# Tuning a helical minibinder against an Actinomadura vWA domain

The starting design was a 92-residue, four-helix minibinder that rested mainly on its first and third helices. Its target was a vWA domain-containing protein from Actinomadura fibrosa, possibly just one domain of it.

Target sequence: MFLARLAEGRLLSYETRGEEHLGRGPLIICLDASPSMWETVAGHHASQAASAVDPTRETWAKAVTLVLLDHTANAVPPRQVTVVRFSVDIDSTHHFPAGRPPAPDEILALAGAWKAEGGTDYWPPLHNALTLIADARHHPRQDGAADVVFLTDGEHHGHTAWLKTFRARKAELGFRVFGVAIAGQPSPELTAISDTVHTIDDLTDPSDARALFRL

Starting design: SSAERRAVYRIPRALLESLMREYGDEEEVREKLKFWVELLDEFKERAAEGELSEIGFLVLFVAEVDRLREAIENGEFDDYLDDVRRVLAEDD

The predicted pose of the binder on its target:
């Protein structure tokens, strides 16, 4: 429910609330690609006997990302999306303009395997998100408030001195962060950056999927 | 209907079509991709009955696409084909 409505830009969508978080601005998806995301996860409700490959946390995060990307392409109004893959630093950035469905080659690039370095640092992707959001605010357009979806297993392995700066800039720019902990407990750092935190224990369970997407 | 236009069905279809276009010259890859097309319909029925979340199929499909892409990029395509042959033989 919540992520699907976020992707569709339906939160706070009244015209008389033009200064509120309308969910019409950039959507930034921060996708954890660190090695702990390569651990296999069990899907209790899928026919895993039909596949030679076990899903991982990364597989679940990619599936969530692809659904969000498709929902935003079909939202009214559609939203531009930037996917930022990160580990100890930013590994790649993928841009999807509003109003154009993602091409199969772009979808395949997101689904492809990643060979990131070890460790997990939340600051580089969040700093990049701040830059993208700040740049978007300088141009007159139909864009409203931005949103950030932060997909991780809940681990953070860096210093936290940046948290104060991040929270101040987040308040100044007026955007929201939706943390998603994939097959893991949210870290204090994930909780500290997020307006809400969602935990996925089993993405193949209709209960878990319904909570995220209203499937 | 709106459920049939959901991302969980549209995304696997688009990816399968792209993979068939790019790699469909190899018979074993083509047979595996055809198997996934048939499995998509089965998963839609299970999801309609509440037995599987619709995104659960996408998770399994993304894992397969990821493995195929990695094998090609790392020059391990023959190993991938051997695994496909094994899985297809076990399903028979």
């Amino acid at each position: 429910m919540f992520l699907a409505r976020l992707a569709e830009g339906r939160l706070l969508s009244y015209e008389t609330r033009g200064e509120e978080h309308l969910g019409r601005g950039p959507l930034i998806i921060c996708l954890d690609a660190s090695p702990s995301m390569w651990e296999t996860v069990a899907g209790h409700h899928a026919s895993q006997a039909a596949s030679a490959v076990d899903p991982t946390r990364e597989t679940w995060a990619k599936a969530v990302t692809l659904v969000l990307l498709d929902h935003t392409a079909n939202a009214v109004p559609p939203r531009q999306v930037t996917v930022v893959r990160f580990s100890v630093d930013i590994d790649s950035t993928h841009h999807f303009p509003a109003g154009r469905p993602p091409a199969p080659d772009e979808i395949l690039a997101l689904a492809g395997a990643w060979k990131a370095e070890g460790g997990t640092d939340y600051w580089p992707p969040l700093h990049n998100a701040l830059t993208l959001i700040a740049d978007a605010r300088h141009h007159p357009r139909q864009d409203g408030a931005a949103d950030v979806v932060f997909l991780t297993d809940g681990e953070h392995h860096g210093h936290t001195a940046w948290l104060k700066t991040f929270r101040a800039r987040k308040a100044e720019l007026g955007f929201r962060v939706f943390g998603v902990a994939i097959a893991g407990q949210p870290s204090p750092e994930l909780t500290a950056i997020s307006d809400t935190v969602h935990t996925i224990d089993d993405l193949t369970d209709p209960s878990d999927a319904r909570a995220l997407f209203r499937l | 209907s709106s459920a049939e236009r959901r991302a969980v069905y549209r995304i696997p279809r688009a990816l399968l079509e792209s993979l068939m276009r790019e790699y469909g010259d190899e018979e074993e890859v083509r047979e595996k991709l055809k198997f996934w097309v048939e499995l998509l319909d089965e998963f839609k029925e299970r999801a309609a009955e509440g037995e599987l979340s619709e995104i659960g199929f996408l998770v399994l499909f993304v894992a397969e696409v990821d493995r195929l892409r990695e094998a090609i990029e790392n020059g391990e395509f023959d190993d991938y084909l051997d695994d496909v042959r094994r899985v297809l033989a076990e399903d028979d």

In helix 1, binder Arg10 formed a salt bridge with target Asp70, while binder Ile11, Leu15 and Leu19 covered target Leu66, Ile107 and Leu108. Helix 3 lay along the target helix running from Thr59 to Val67, and the loop before it reached target Thr204. All structures and binding effects here were computed rather than measured, so they may be mistaken.

## The loop and the hydrophobic side chains

The first design carried p.Leu52Ile, at a loop residue that touched target His45. It was predicted to bind about as well as the start, which remained the current lead. Ile52 had no stable contact, and binder Leu60 and Glu64 picked up target Ser47 and Ser51 as a few other contacts lapsed. The His45 contact was apparently replaceable.

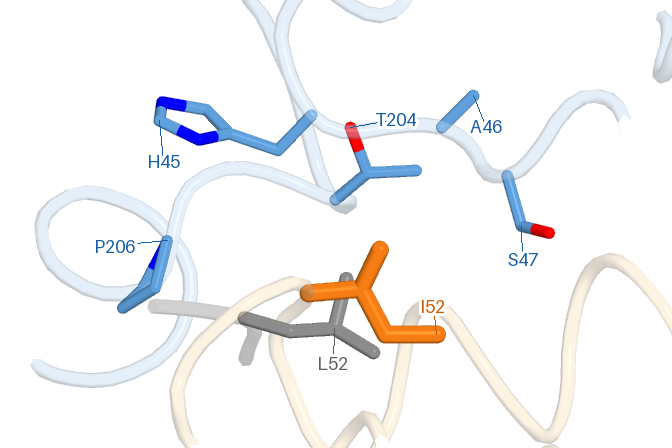
The p.Leu52Ile site near target His45, Thr204 and Pro206, with the old side chain gray, the new one orange and target residues blue. Throughout, dashed lines are the polar contacts of just the one model drawn; the text follows the consensus of the predictions, so the two can differ.

Binder Phe43 in helix 2, which had no consistent target contact, was changed by p.Phe43Leu. This was computed to be unfavorable, and no reliable binding pose emerged. The aromatic ring may have supported the binder's own fold in a way the smaller leucine could not.

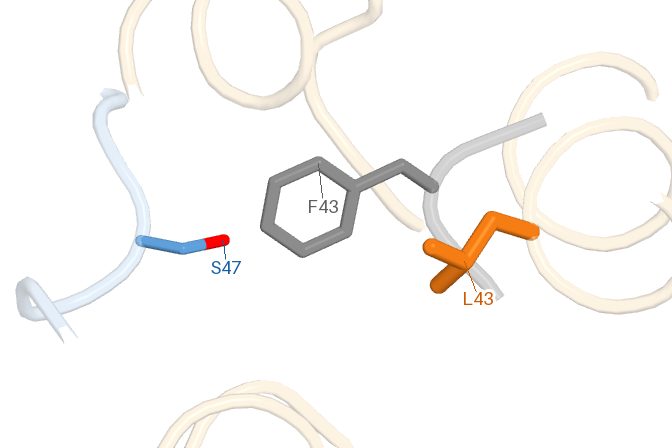
The p.Phe43Leu site with target Ser47.

Next, p.Ile11Glu and p.Lys32Leu went in together. Binder Ile11 had rested on target Leu66, whereas binder Lys32 had no regular partner. The design was predicted to bind far worse and could not be placed with confidence. Pushing a carboxylate against a hydrophobic patch near target Asp70 was a plausible cause, though neither mutation was tested alone.

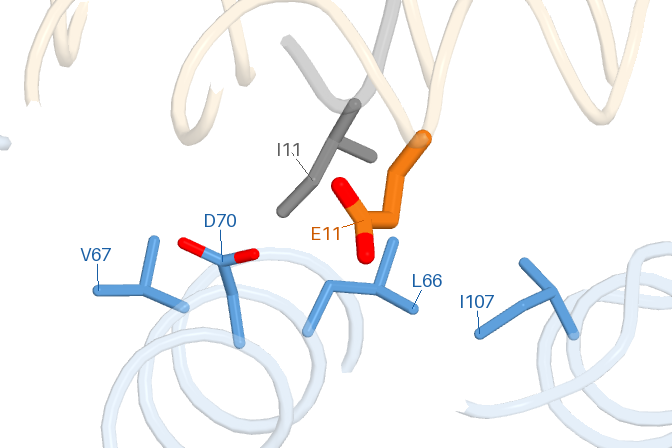
The p.Ile11Glu site with target Leu66, Val67, Asp70 and Ile107.

With p.Ile55Tyr, the change fell on a helix 3 residue nestled among target Ala63, Val64, Val67, Leu203, Ala209 and Phe213. The modelled interface deteriorated, so the start stayed the current lead. Tyr55 lost touch with target Ala63 and Val64, suggesting that a rigid ring with a polar tip fitted this nonpolar pocket poorly.

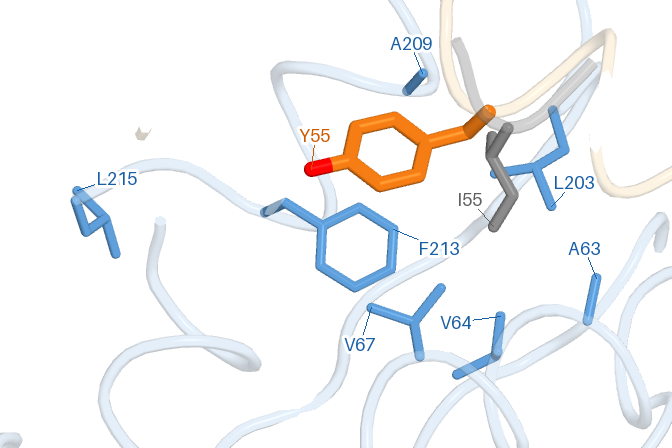
The p.Ile55Tyr site among target Ala63, Val64, Val67, Leu203 and Phe213.

## The polar contacts

Binder Asp66 formed a salt bridge with target Lys62, touched target Gly112 and hydrogen-bonded to the backbone of target Ala113. Lengthening it through p.Asp66Glu was predicted to stabilize the complex, and this design became the current lead. Glu66 kept the salt bridge but traded the other contacts for packing and a hydrogen bond with target Thr59. The extra methylene probably let the acid reach both partners comfortably.

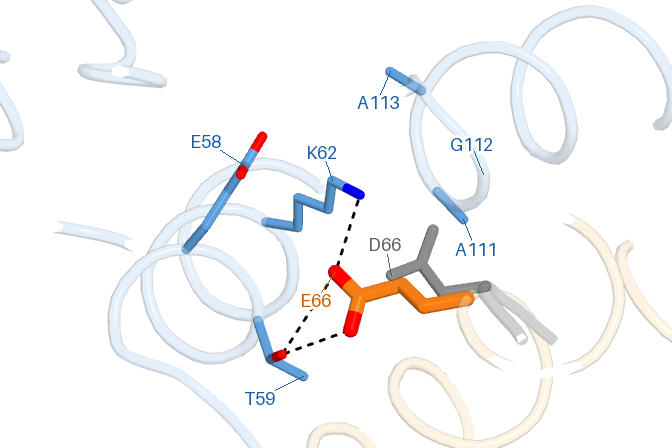
The p.Asp66Glu site with target Thr59, Lys62, Gly112 and Ala113.

The following design paired p.Arg10Lys, at the salt bridge to target Asp70, with p.Glu51Tyr, at a loop residue that only grazed target His45 and Pro206. The pair was expected to reduce affinity and was dropped. Lys10 still bridged to target Asp70, and Tyr51 found no lasting partner. Lysine offers fewer hydrogen bonds than arginine, but the contacts did not reveal which mutation was responsible.

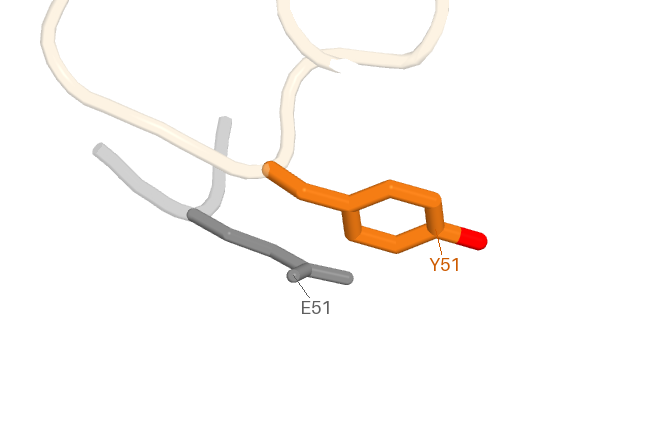
The p.Glu51Tyr site, with no target residue close enough to be drawn.

Another design combined p.Ser53Asp and p.Glu66Tyr. Binder Ser53 had hydrogen-bonded to the backbone of target Leu203 and Thr204, and binder Glu66 had engaged target Thr59 and Lys62. The combination was computed to be strongly unfavorable, with no dependable pose. Tyrosine could not supply the salt bridge, and the new aspartate may have been repelled by target Asp202 and Asp205. Either or both could have mattered.

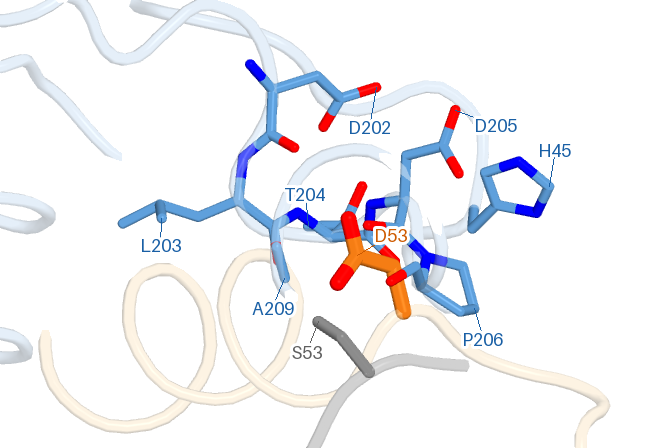
The p.Ser53Asp variant laid onto the earlier design's pose, near target Asp202, Leu203, Thr204 and Asp205.

On its own, p.Glu66Leu replaced the same partner of target Thr59 and Lys62. The design was predicted to bind worse, so Glu66 stayed. Leu66 touched only target Gly112, having lost the hydrogen bond and salt bridge. This spot seemed to need an acid more than nonpolar bulk.

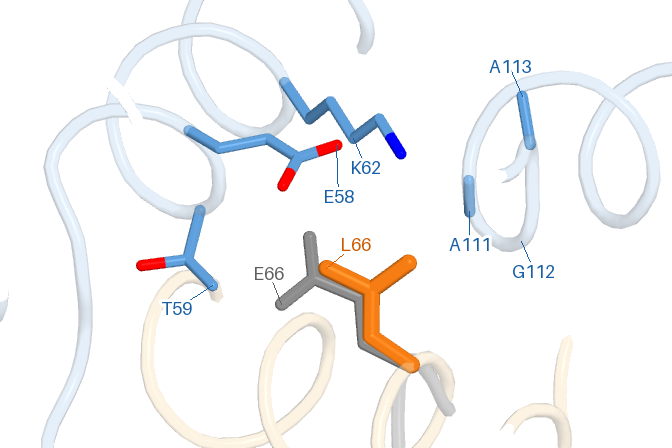
The p.Glu66Leu site with target Thr59, Lys62 and Gly112.

## The packing faces of helices 1 and 3

Two hydrophobic residues changed with p.Leu15Ile and p.Ile55Met. Binder Leu15 had covered target Ile107, Leu108 and Ala111, and binder Ile55 sat in the pocket around target Val67 and Phe213. The modelled interface improved, and both mutations joined Glu66 in the current lead. Ile15 retained only target Ile107, while Met55 kept every pocket contact and added target Ala209. Flexible methionine may have followed the pocket's shape better, although its contribution was not isolated.

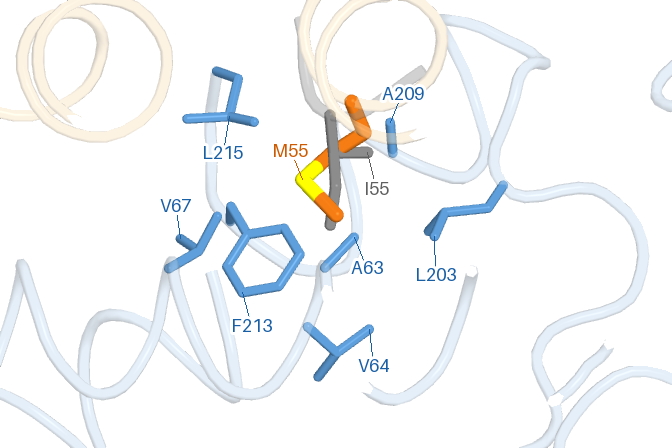
The p.Ile55Met site among target Ala63, Val67, Leu203, Ala209 and Phe213.

Then came p.Pro12Ala, at a helix 1 residue with no sustained target contact, and p.Glu64Asn, at a helix 3 residue that brushed target Ser51 and Val53. Together they were expected to enhance affinity, and both were carried into the current lead. The binder shifted. Asn64 settled against target Val53 and Phe213, binder Phe35 reached target Leu215, and binder Ser53 gave up backbone hydrogen bonds. Ala12 still made no steady contact. Removing a proline may have regularized helix 1, and a neutral amide may have suited the nonpolar neighbors better than an acid, but the effects could not be separated.

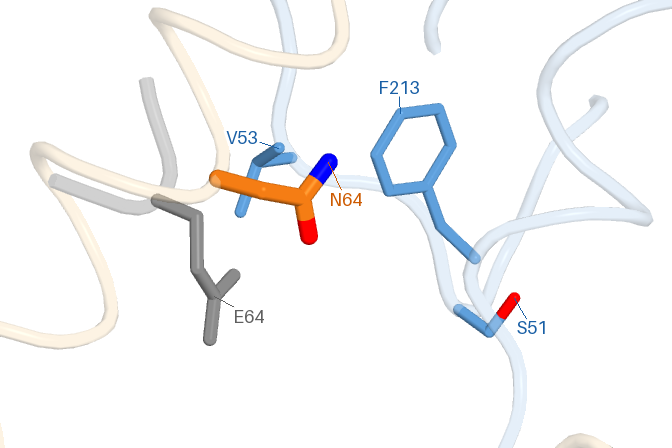
The p.Glu64Asn site with target Ser51, Val53 and Phe213.

## The margins of helices 3 and 4

In helix 4, p.Tyr80Arg altered a residue with no persistent target contact. It was predicted to destabilize the complex and was not kept. Arg80 did gain a salt bridge to target Asp54 and a hydrogen bond to the backbone of target Ala52. However, the pose moved, separating binder Phe35 from target Leu215. The new polar bonds perhaps failed to repay the lost packing or the loss of the tyrosine ring.

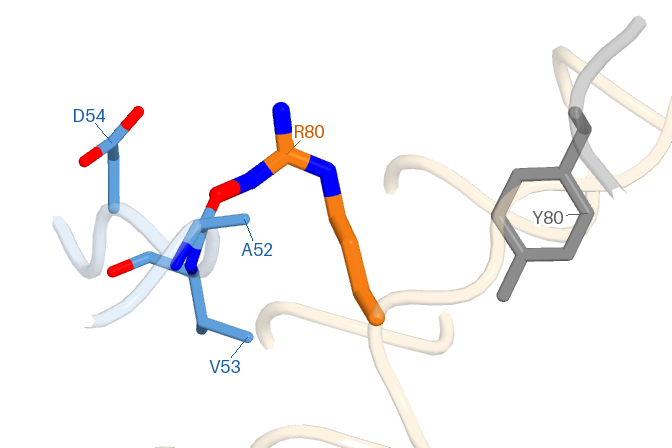
The p.Tyr80Arg site near target Ala52, Val53 and Asp54, with the old binder laid onto the new pose.

Binder Gly56 made only glancing contact with target Thr204 and Pro206 before p.Gly56Gln gave it a side chain. The modelled interface deteriorated sharply. Gln56 pressed on target Thr204, and in the displaced pose binder Phe35 and Leu39 left target Leu215 and Leu212. There was probably too little room for glutamine.

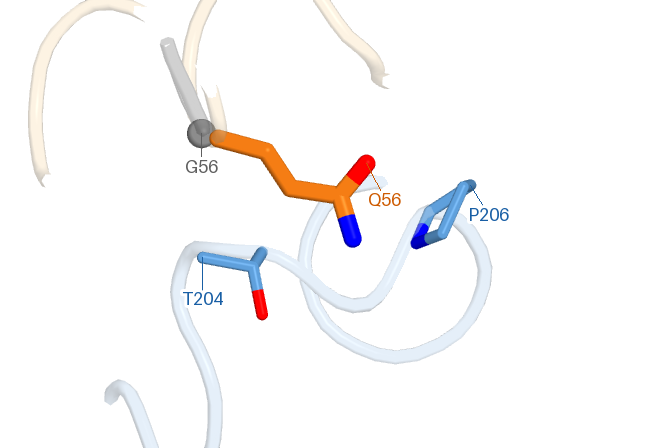
The p.Gly56Gln site with target Thr204 and Pro206.

The mutations p.Ile72Pro and p.Asp83Ala affected two residues that lacked steady target contacts. This design was computed to be unfavorable, leaving the current lead in place. Pro72 stayed clear of the target, Ala83 just skimmed target Ala49 and Ala52, and the pose changed. Proline lacks the backbone NH that a helix needs, so it may have disturbed helix 3, though it was never tried alone.

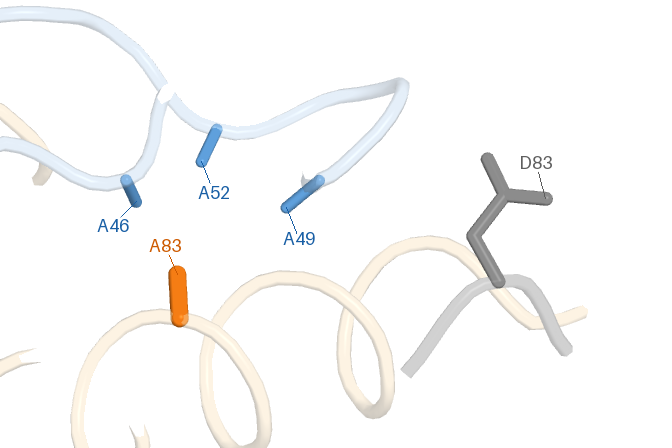
The p.Asp83Ala site near target Ala46, Ala49 and Ala52, with the old binder laid onto the new pose.

## Around target Pro104 and Phe213

One design joined p.Ser18Gly with p.Leu60Asp. Binder Ser18 had touched target Pro104 and Leu108, and binder Leu60 lay against target Pro55, Pro206, Ala209, Arg210 and Phe213. The pair was expected to reduce affinity and was set aside. Both new residues made only faint contacts, and as the binder moved, its Ala14 and Ile15 lost target Pro104 and Leu108. Glycine could have loosened helix 1, while aspartate removed a nonpolar surface.

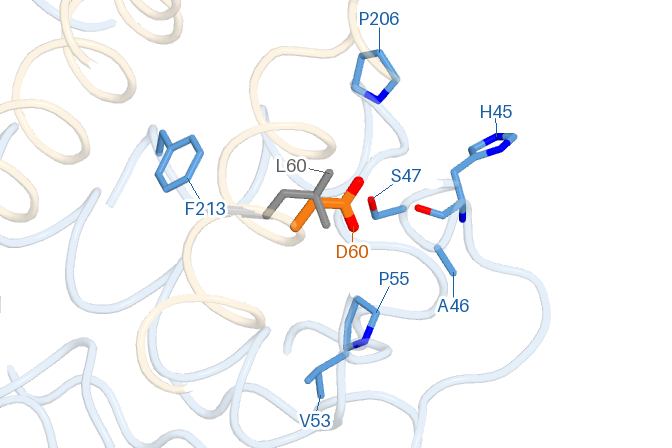
The p.Leu60Asp site with target His45, Ala46, Pro55, Pro206 and Phe213.

The same p.Leu60Asp mutation was also combined with p.Phe57Leu, at a residue that rested on target Leu212 and Phe213. This design was predicted to bind much worse. Leu57 held no stable contact, Asp60 hovered near target Ala46, and helix 2 lost contacts with the target's C-terminal end in a shifted pose. Leucine may have been too small to stand in for the ring.

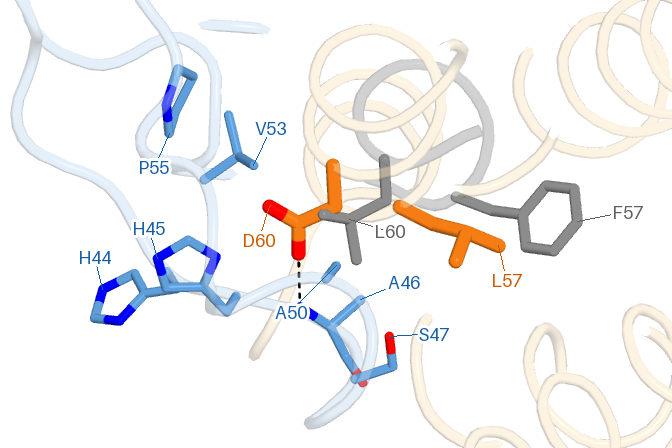
The p.Leu60Asp and p.Phe57Leu sites with target His44, His45, Ala46 and Ala50.

By itself, p.Leu60Asp again replaced the leucine lying between target Pro55 and Phe213. Predicted binding was essentially unchanged, and the current lead kept Leu60. The binder repositioned so that Asp60 hydrogen-bonded to target His45 and the backbone of target Ala46, which may have offset the lost packing. That pointed toward Gly18 and Leu57 as the liabilities in the two preceding designs, at least alongside Asp60.

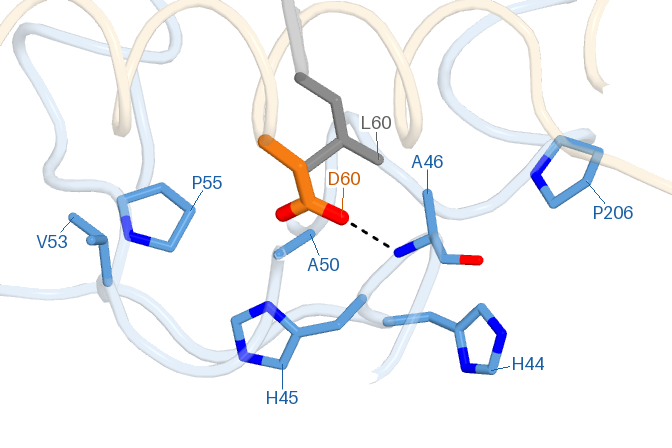
The p.Leu60Asp site with target His45, Ala46, Ala50 and Pro55.

Both p.Phe35Tyr and p.Phe57Leu altered rings facing the target's C-terminal end, where binder Phe35 touched target Arg214 and Leu215 and binder Phe57 touched target Leu212 and Phe213. The pair was predicted to destabilize the complex. Neither replacement kept a steady contact, and the shifted pose also cost binder Leu39 its hold on target Leu212 and Phe213. A second setback involving Leu57 suggested that Phe57 mattered, although the hydroxyl of Tyr35 may have contributed.

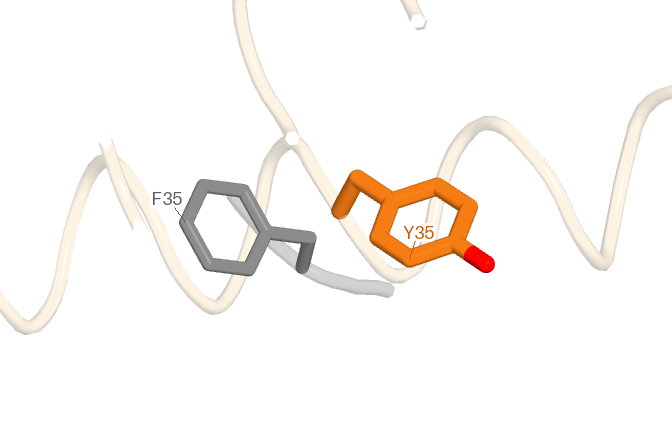
The p.Phe35Tyr site, with the old binder laid onto the new pose and no target residue close enough to be drawn.

## The whole interface

The best design carried p.Pro12Ala, p.Leu15Ile, p.Ile55Met, p.Glu64Asn and p.Asp66Glu. It was predicted to bind far better than the start, with a confidently modelled interface.

Final design: SSAERRAVYRIARAILESLMREYGDEEEVREKLKFWVELLDEFKERAAEGELSEMGFLVLFVANVERLREAIENGEFDDYLDDVRRVLAEDD

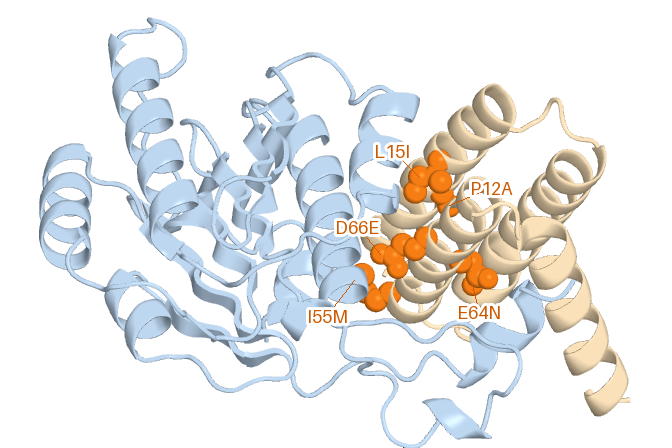
The final complex, with the target pale blue, the binder pale orange and side chains that differ from the start as orange spheres.

Overall, the predictions favored nonpolar coverage of three target surfaces. Binder Ile11, Ile15 and Leu19 covered the patch around target Leu66, Ile107 and Leu108. Binder Met55 and Val59 met target Trp60, with Met55 having moved out of its earlier pocket. Binder Phe35, Leu39, Phe57 and Phe61 covered the stretch from target Leu212 to Leu215.

Among the polar contacts, the predictions favored glutamate at binder position 66 for target Thr59 and Lys62, and retained arginine at position 10 for target Asp70. They also supported an aliphatic side chain at 55, glycine at 56, phenylalanine at 43 and 57, and Asn64 together with Ala12. Positions 52 and 60 tolerated the single substitutions tried.

The predictions argued against tyrosine at binder position 55, added bulk at 56, loss of the acid at 66, and arginine at 80 despite its salt bridge. On the weaker evidence of paired mutations, they also discouraged acids at 11 and 53, and glycine at 18 or proline at 72 within the helices.